Tuning an antibody against an Abeliophyllum PMEI domain

The starting design is an antibody Fv modelled against a mostly helical face of a PMEI domain-containing protein from Abeliophyllum distichum.

Target: MFDNVKADLIGDICSEAHNHVSCNQVLRSVPHSAKADLRDLGQIAIDKATAMAKTTLILVKALGKGQVSSICAEVFGDVIHNLNECPGLLRSSNRLSPNDLSAEASSAMYELVACDDKYEGNEPANVKQAIQTTYDTLSIILAIAARL

Starting design: VH: QVQLQQSDAELVKPGASVKISCKASGYSTKIKSWHWAKQKPEQGLEWIGYIRLKSGSTKYNEKFKGKATLTADKSSSTAYMQLNSLTSEDSAVYFCKREFIPHWGQGTTLTVSS VL: DIQMTQSPASLSVSVGETVTITCRASENIHYLLAWYQQKQGKSPQLLVYAASILADGVPSRFSGSGSGTQYSLKINSLQSEDFGSYYCQHVYSSPRTFGGGTRLEIK

Backbone model:
């Protein structure tokens, strides 16, 4: 019986992510990630996305600018809510849970677009980077859900 | 299951305004906004814009700024689209939809005739 | 604005055949693409979102795939109820542009 040789599970996942460099940085940054299974890697991505979303919420609220700040705070609150659902879906043996995990991550990505819509390209550089980092990390969750 | 029910067809004169409603029944935490689209007979779809449920915040396709105004009433779970300064080019079927909900509204036919 | 080029514009096929419809975006839309089915005289219905995730109630003979600027909807073993028009839409930025549509007809 021939075993399939998997040279690098992280490499395979990150080839499907929107940003290969940040995906490798995220998934290889945690101790023992080289031995991590798919669900462990999913949790790493969920944790990173959640932390970034929370940081971005703080940044956006600190700007204190009328309706744009209020809308983007709503957006990141919704993103955090979606991410809070992800760990249970990641670990569940229910065959529909990978689809539900993908739905939570993609819904969160849709929300980031709503915040971008409001800034119309005028967001401060640190907010723009935080939005992009959150988006890139959500795409890792999608890539992992597709392999479950 | 969320279902969307739109108001009845409208026949109006050029220059008038019309307000189309879209009432949602059911609930989902994934649904954040109402989107609207236009379809002329035997033609494709155009995205008009959205309104967010919580805040009432809107975003419009530039093509429809000044033409369309989106509002919502959270207490009745109803979104509205007002179309202003109607011309024959506004004659179309208008749909409401929400993210991730399979079924769109049934459509509201608008006929603008002299 | 991001343009969505959908092909073919129309296709005549028999029940049981396999069909692929494609959409090309003028720039990277990062998997934020939906597919809709619209039967004659009806409103559109969501089939696929986030490029590859089937909406609730959609038969498994439908599948979406793609990345970057190239996306496809595949329908295996066509059934008589699958005939109608199909549209893609990107939801990556404003405006959320639709493709031009594909009319799928019985041969």
């Amino acid at each position: 019986m021939f075993d399939n040789v998997k040279a690098d599970l992280i490499g395979d996942i990150c080839s499907e992510a929107h940003n290969h460099v940040s995906c490798n940085q995220v998934l290889r940054s945690v101790p023992h990630s080289a031995k991590a299974d798919l669900r462990d890697l999913g949790q790493i991505a969920i944790d990173k996305a959640t932390a970034m979303a929370k940081t971005t919420l703080i940044l956006v609220k600190a700007l204190g600018k009328g309706q744009v700040s209020s809308i983007c705070a709503e957006v990141f609150g919704d993103v955090i809510h979606n991410l809070n659902e992800c760990p249970g879906l990641l670990r569940s043996s229910n065959r529909l849970s990978p689809n539900d995990l993908s739905a939570e991550a993609s819904s969160a990505m849709y929300e980031l677009v709503a915040c971008d819509d409001k800034y119309e390209g005028n967001e401060p550089a640190n907010v723009k980077q935080a939005i992009q980092t959150t988006y890139d990390t959500l795409s890792i969750i999608l890539a992992i859900a597709a392999r479950l | 299951q969320v279902q969307l029910q739109q108001s009845d067809a409208e026949l109006v004169k050029p220059g008038a305004s019309v307000k189309i409603s879209c009432k949602a029944s059911g609930y989902s935490t994934k649904i954040k906004s109402w989107h609207w689209a236009k379809q002329k007979p035997e033609q494709g779809l155009e995205w008009i814009g959205y309104i967010r449920l919580k805040s009432g915040s809107t975003k419009y396709n530039e093509k429809f700024k000044g033409k369309a105004t989106l509002t919502a009433d959270k207490s009745s779970s109803t979104a509205y689209m007002q179309l202003n300064s109607l011309t024959s080019e506004d004659s179309a079927v208008y749909f409401c939809k929400r993210e991730f909900i399979p079924h769109w509204g049934q459509g509201t036919t608008l006929t603008v005739s002299s | 604005d991001i343009q969505m080029t959908q092909s073919p514009a129309s296709l005549s096929v028999s029940v049981g055949e396999t069909v692929t419809i494609t959409c090309r975006a003028s720039e990277n839309i990062h998997y934020l693409l939906a597919w809709y089915q619209q039967k004659q005289g009806k409103s559109p219905q969501l089939l696929v979102y986030a490029a590859s995730i089937l909406a609730d109630g959609v038969p498994s003979r439908f599948s979406g795939s793609g990345s970057g600027t190239q996306y496809s909807l595949k329908i295996n073993s066509l059934q008589s109820e699958d005939f109608g028009s199909y549209y893609c839409q990107h939801v990556y930025s404003s405006p959320r542009t639709f493709g031009g549509g594909t009319r799928l007809e019985i041969k």

Nothing here is measured: every structure and every effect on binding is a prediction. Binder residues carry VH or VL, and unprefixed residues belong to the target. Numbering runs sequentially along each chain, without an antibody scheme.

VH Arg52 forms salt bridges with an acidic cluster of Glu74, Asp78 and Glu111, while VL Arg96 pairs with Asp117. VH Phe100, VL Leu32 and VL Val91 gather around Tyr110.

Problem: Does VL I53V deserve priority when choosing binders to make?

Solution: Yes, predicted binding rises. In CDR-L2, isoleucine rests against Ser102, while the smaller valine meets Leu142, plausibly a better hydrophobic partner. Some polar contacts disappear elsewhere, so the explanation is incomplete. This becomes the baseline.

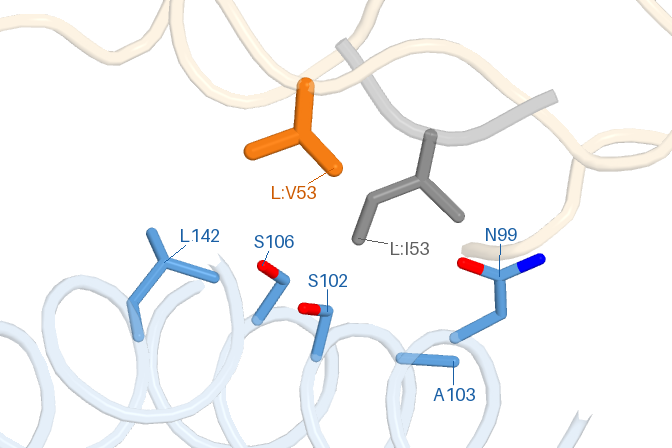
VL I53V near Ser102 and Leu142, with the old side chain gray, the new one orange and target residues blue. Only one of the repeated predictions is pictured each time, with dashes for its possible hydrogen bonds; the description keeps to bonds found in a majority of the models.

Problem: Is VH K30Y a gain or a loss for binding?

Solution: Seemingly neither; the prediction is a wash. The CDR-H1 lysine pairs with Glu104, whereas tyrosine finds no lasting partner, suggesting that this salt bridge is dispensable. The baseline stays.

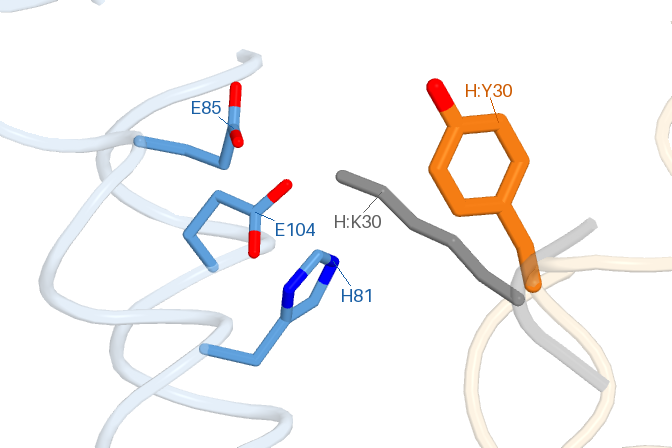
VH K30Y with His81, Glu85 and Glu104.

Problem: Does VH S55Y raise binding?

Solution: It doesn't; predicted binding drops sharply. This CDR-H2 position trades a hydrogen bond to Glu74 for packing against Ser70 and Ile71, and nearby VH Ser57 loses its bond to Lys118. The ring may be too bulky for the loop. Serine stays.

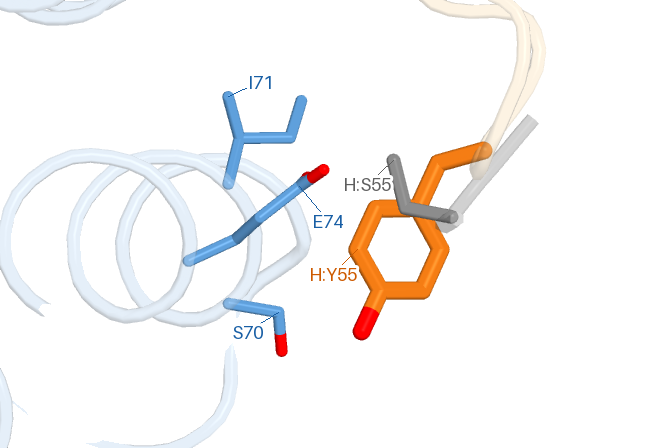
VH S55Y beside Ser70, Ile71 and Glu74.

Problem: Does VL R96S improve binding?

Solution: No, it makes predicted binding far worse. Serine gives up the CDR-L3 salt bridge to Asp117 and only grazes Tyr110. The antibody shifts, and VH Lys59 parts from Glu120, so the arginine probably helps anchor the pose. It stays.

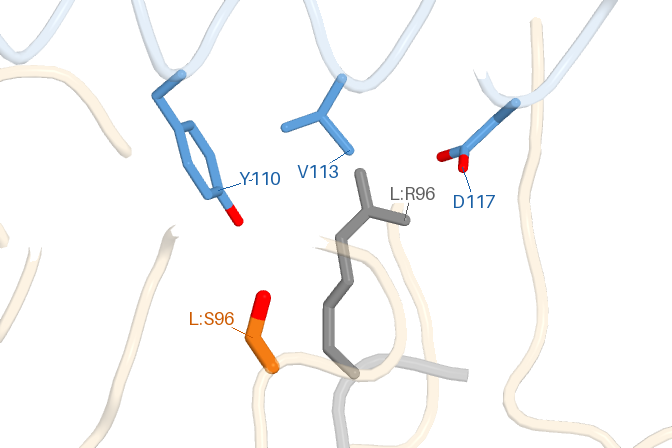
VL R96S with Tyr110, Val113 and Asp117.

Problem: With VL L32Y, is the complex more or less stable?

Solution: More stable, as modelled. The CDR-L1 leucine touches Tyr110 and Tyr135. Tyrosine keeps both contacts, adds Met109 and Val113, and hydrogen-bonds to the Met109 backbone. A ring with a polar tip seems to fill this patch better, and it joins the baseline.

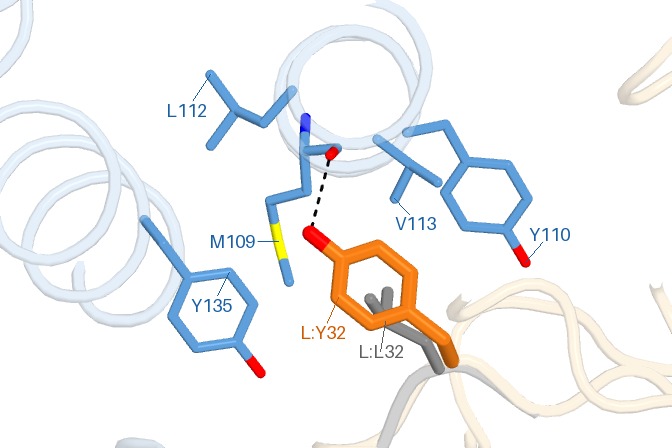
VL L32Y among Met109, Tyr110, Val113 and Tyr135.

Problem: Should VH S55K with VL Y31W, Y32N and V91I be a priority?

Solution: No, predicted binding falls steeply. VL Asn32 bonds to Tyr135 but abandons Met109, Tyr110 and Val113, and VH Lys55 bonds to Ser70 instead of Glu74. VL Trp31 and VL Ile91 preserve contact with His18 and Tyr110, respectively. Lost packing is a plausible cause, though no change is isolated. None is kept.

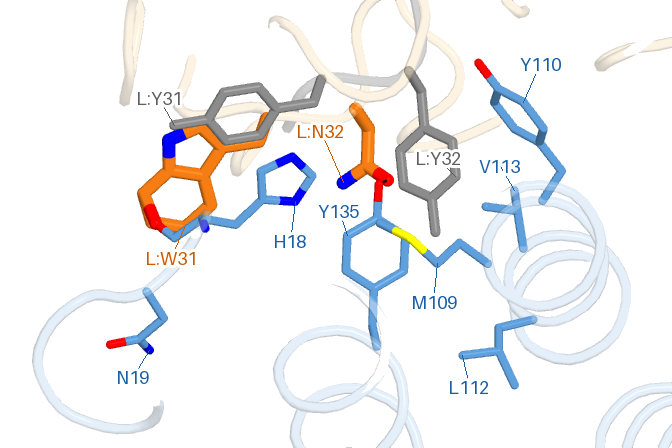
VL Y32N and Y31W with His18, Met109, Tyr110 and Tyr135.

Problem: Would VL R96W be a gain or a loss?

Solution: Seemingly a loss, by prediction. Tryptophan lies against Val113 but cannot replace the salt bridge to Asp117. With both small and large neutral replacements faring worse, charge probably matters here. The baseline keeps arginine.

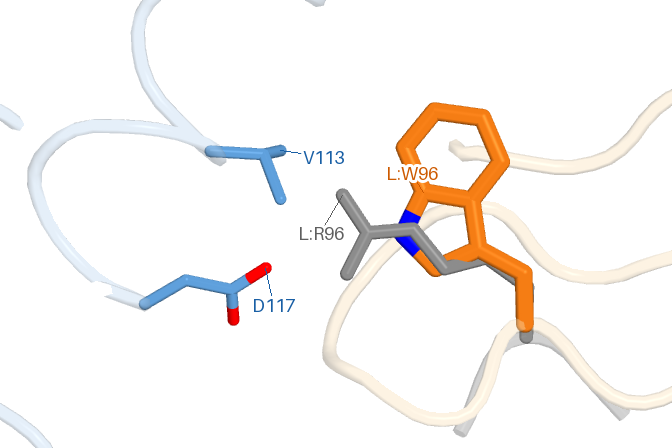
VL R96W beside Val113 and Asp117.

Problem: Does VL Y31L raise binding?

Solution: It doesn't; it lowers predicted binding. The CDR-L1 tyrosine leans on His18, while leucine merely brushes Tyr135. Losing the His18 contact may be the cost, and tyrosine stays.

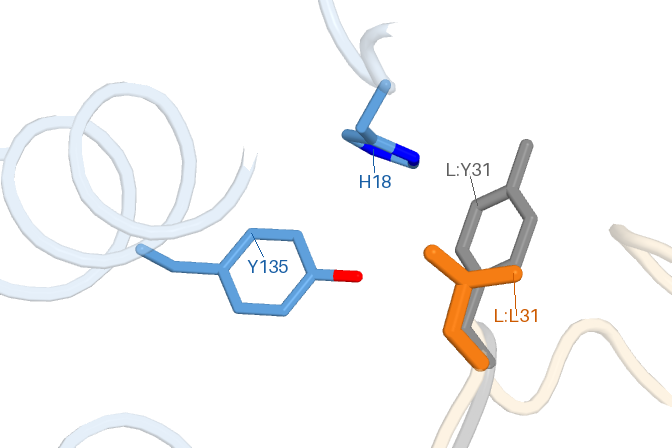
VL Y31L with His18 and Tyr135.

Problem: Does VL H30K improve binding?

Solution: No, it is predicted to be roughly neutral. This CDR-L1 position bonds to Tyr135 through its backbone, which works with either side chain. Lysine adds a hydrogen bond to Gln132 without evident benefit. The baseline is unchanged.

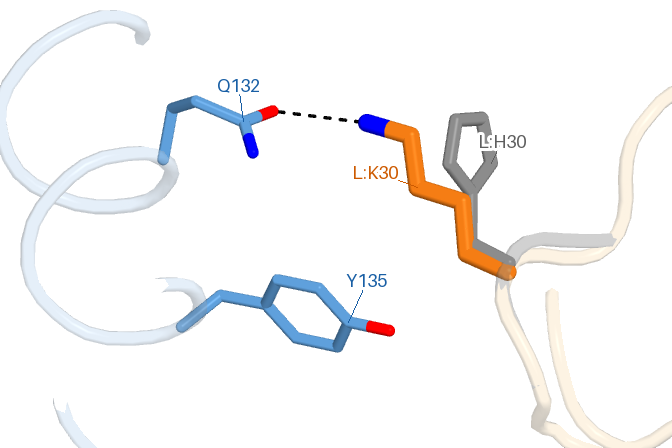
VL H30K near Gln132 and Tyr135.

Problem: Would VH R52Y make the complex more or less stable?

Solution: Much less stable, as computed. Tyrosine contacts Ile71, Glu74 and Ala114 and hydrogen-bonds to Glu111, but the arginine's salt bridges from CDR-H2 to Glu74, Asp78 and Glu111 vanish. A neutral ring seems a poor answer to so much negative charge. Arginine stays.

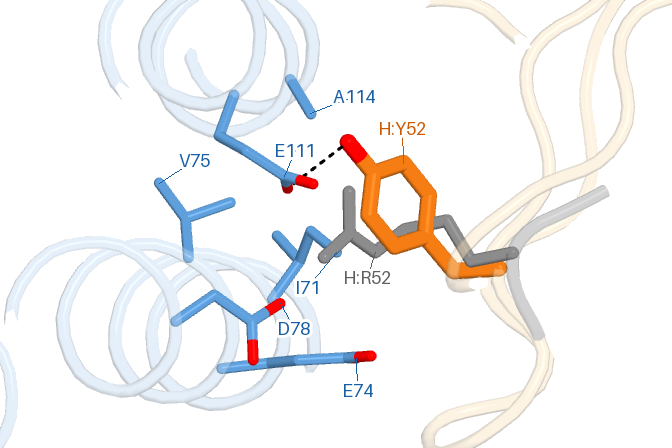
VH R52Y with Glu74, Asp78, Glu111 and Ala114.

Problem: Is VH R52S with VL Y32E, A50G and S94Y worth prioritizing?

Solution: No, predicted binding falls a long way. The variant cannot be placed reliably, so its contacts are unknown. It removes the arginine facing the acidic cluster and the tyrosine against Met109, either of which could hurt. It also alters VL Ala50, whose backbone bonds to Tyr110, and VL Ser94, which skims Asp117. The baseline stands.

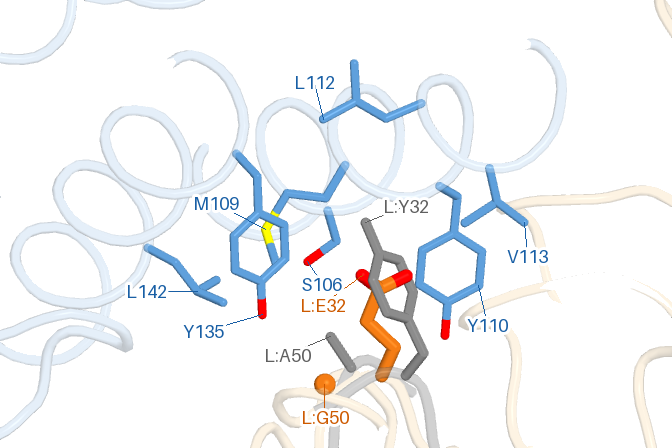
VL Y32E and A50G laid onto the earlier design's pose, near Met109, Tyr110 and Tyr135.

Problem: Is VL Y32W a gain or a loss?

Solution: Seemingly a large loss in predicted binding. Tryptophan touches the same residues as tyrosine but hydrogen-bonds to Tyr135 instead of the Met109 backbone. VL Tyr49 and VL Val53 lose contact with Ala103 and Ser102, so the larger ring may unsettle its surroundings. Tyrosine stays.

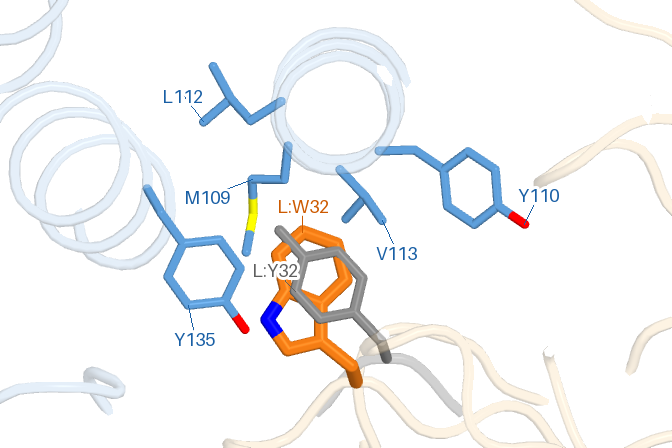
VL Y32W among Met109, Tyr110, Val113 and Tyr135.

Problem: Do VH S55Y and F100R with VL Y31F and Y32M raise binding?

Solution: They don't; predicted binding is far lower. In CDR-H3, VH Arg100 gains a salt bridge to Glu104 but gives up the phenylalanine's packing against Ser106 and Tyr110. VL Met32 lacks the bond to Met109, VL Phe31 leaves His18 for Leu142 and Ala143, and VH Tyr55 loses the bond to Glu74. The antibody also shifts, and blame cannot be assigned to one change. All are dropped.

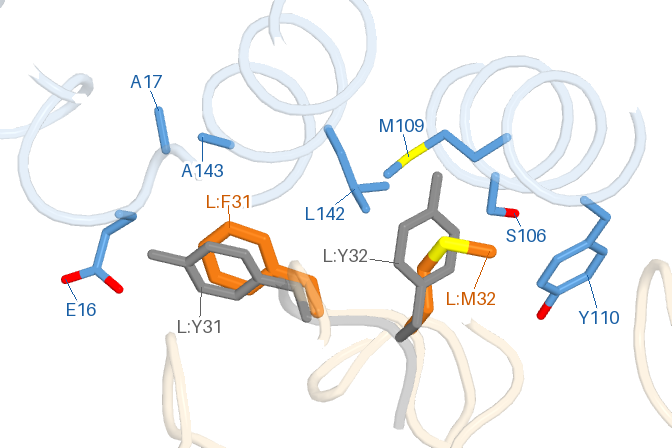
VL Y32M and Y31F near Met109, Tyr110, Leu142 and Ala143, with the old binder laid onto the new pose.

Problem: Do VH K32R and S33E with VL H30K and Y92R improve binding?

Solution: Yes, by prediction. In CDR-H1, VH Arg32 forms a salt bridge with Asp78, which the baseline's lysine only rests against, and bonds to Asn82. VH Glu33 hydrogen-bonds to Tyr110, where serine has no steady contact. In CDR-L3, VL Arg92 replaces a faint touch on Val113 with a salt bridge to Asp116, while VL Lys30 again reaches Gln132.

Better charge pairing may explain the gain, which comes even though VH Ser55 loses its bond to Glu74. No change can be credited alone, and all four enter the baseline.

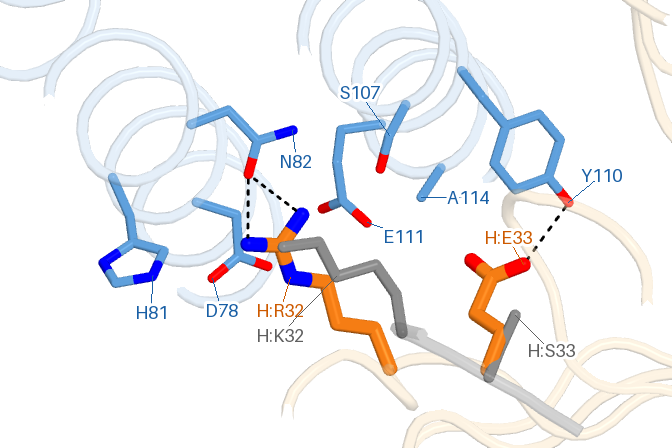
VH K32R and S33E with Asp78, Asn82, Tyr110 and Glu111.

Problem: With VL Y31M, is the complex more or less stable?

Solution: About equally stable, as modelled. Methionine keeps the tyrosine's contact with His18, unlike leucine, suggesting that reach matters more than aromaticity. The bond from VH Ser55 to Glu74 returns with no clear benefit. Tyrosine stays.

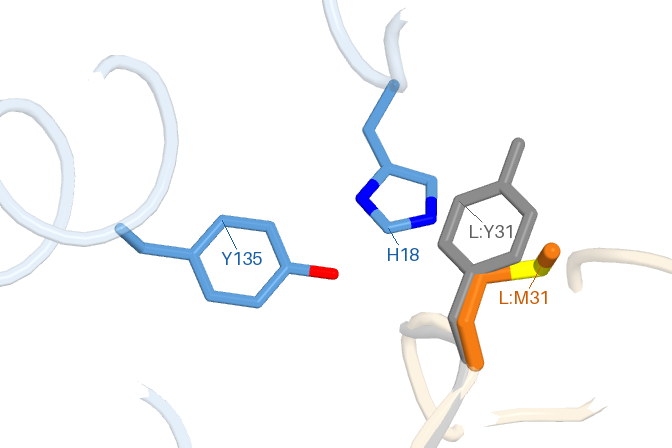
VL Y31M beside His18 and Tyr135.

The best design from these steps carries VH K32R and S33E with VL H30K, L32Y, I53V and Y92R. Its interface is modelled with confidence, and it is predicted to bind far better than the start.

Final design: VH: QVQLQQSDAELVKPGASVKISCKASGYSTKIREWHWAKQKPEQGLEWIGYIRLKSGSTKYNEKFKGKATLTADKSSSTAYMQLNSLTSEDSAVYFCKREFIPHWGQGTTLTVSS VL: DIQMTQSPASLSVSVGETVTITCRASENIKYYLAWYQQKQGKSPQLLVYAASVLADGVPSRFSGSGSGTQYSLKINSLQSEDFGSYYCQHVRSSPRTFGGGTRLEIK

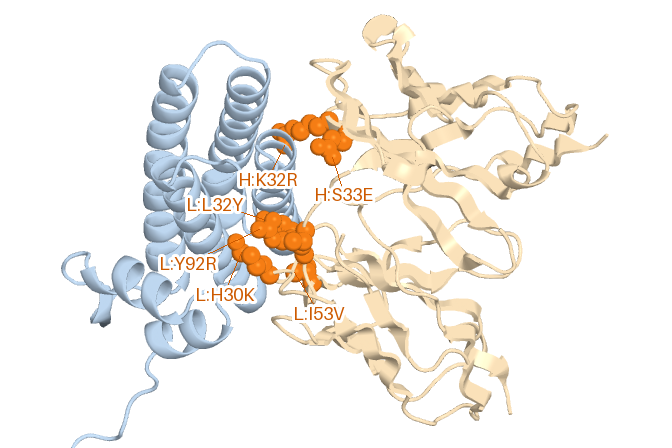
The final complex, with the target pale blue, the binder pale orange and side chains that differ from the start as orange spheres.

For this target, the predictions favor positive charge placed directly opposite acids, above all VH Arg52 at Glu74, Asp78 and Glu111, and VL Arg96 at Asp117. VH Arg32 and VL Arg92 extend that pattern, though they are supported only as a group with VH Glu33 and VL Lys30.

Around Met109, Tyr110 and Tyr135, they favor well-sized packing residues, especially tyrosine at VL 32, with VH Phe100 retained against Tyr110. They also prefer valine at VL 53, a small serine at VH 55, and tyrosine or methionine at VL 31 to reach His18. They argue against neutralizing the anchoring arginines, or adding bulk with tyrosine at VH 55 or tryptophan at VL 32.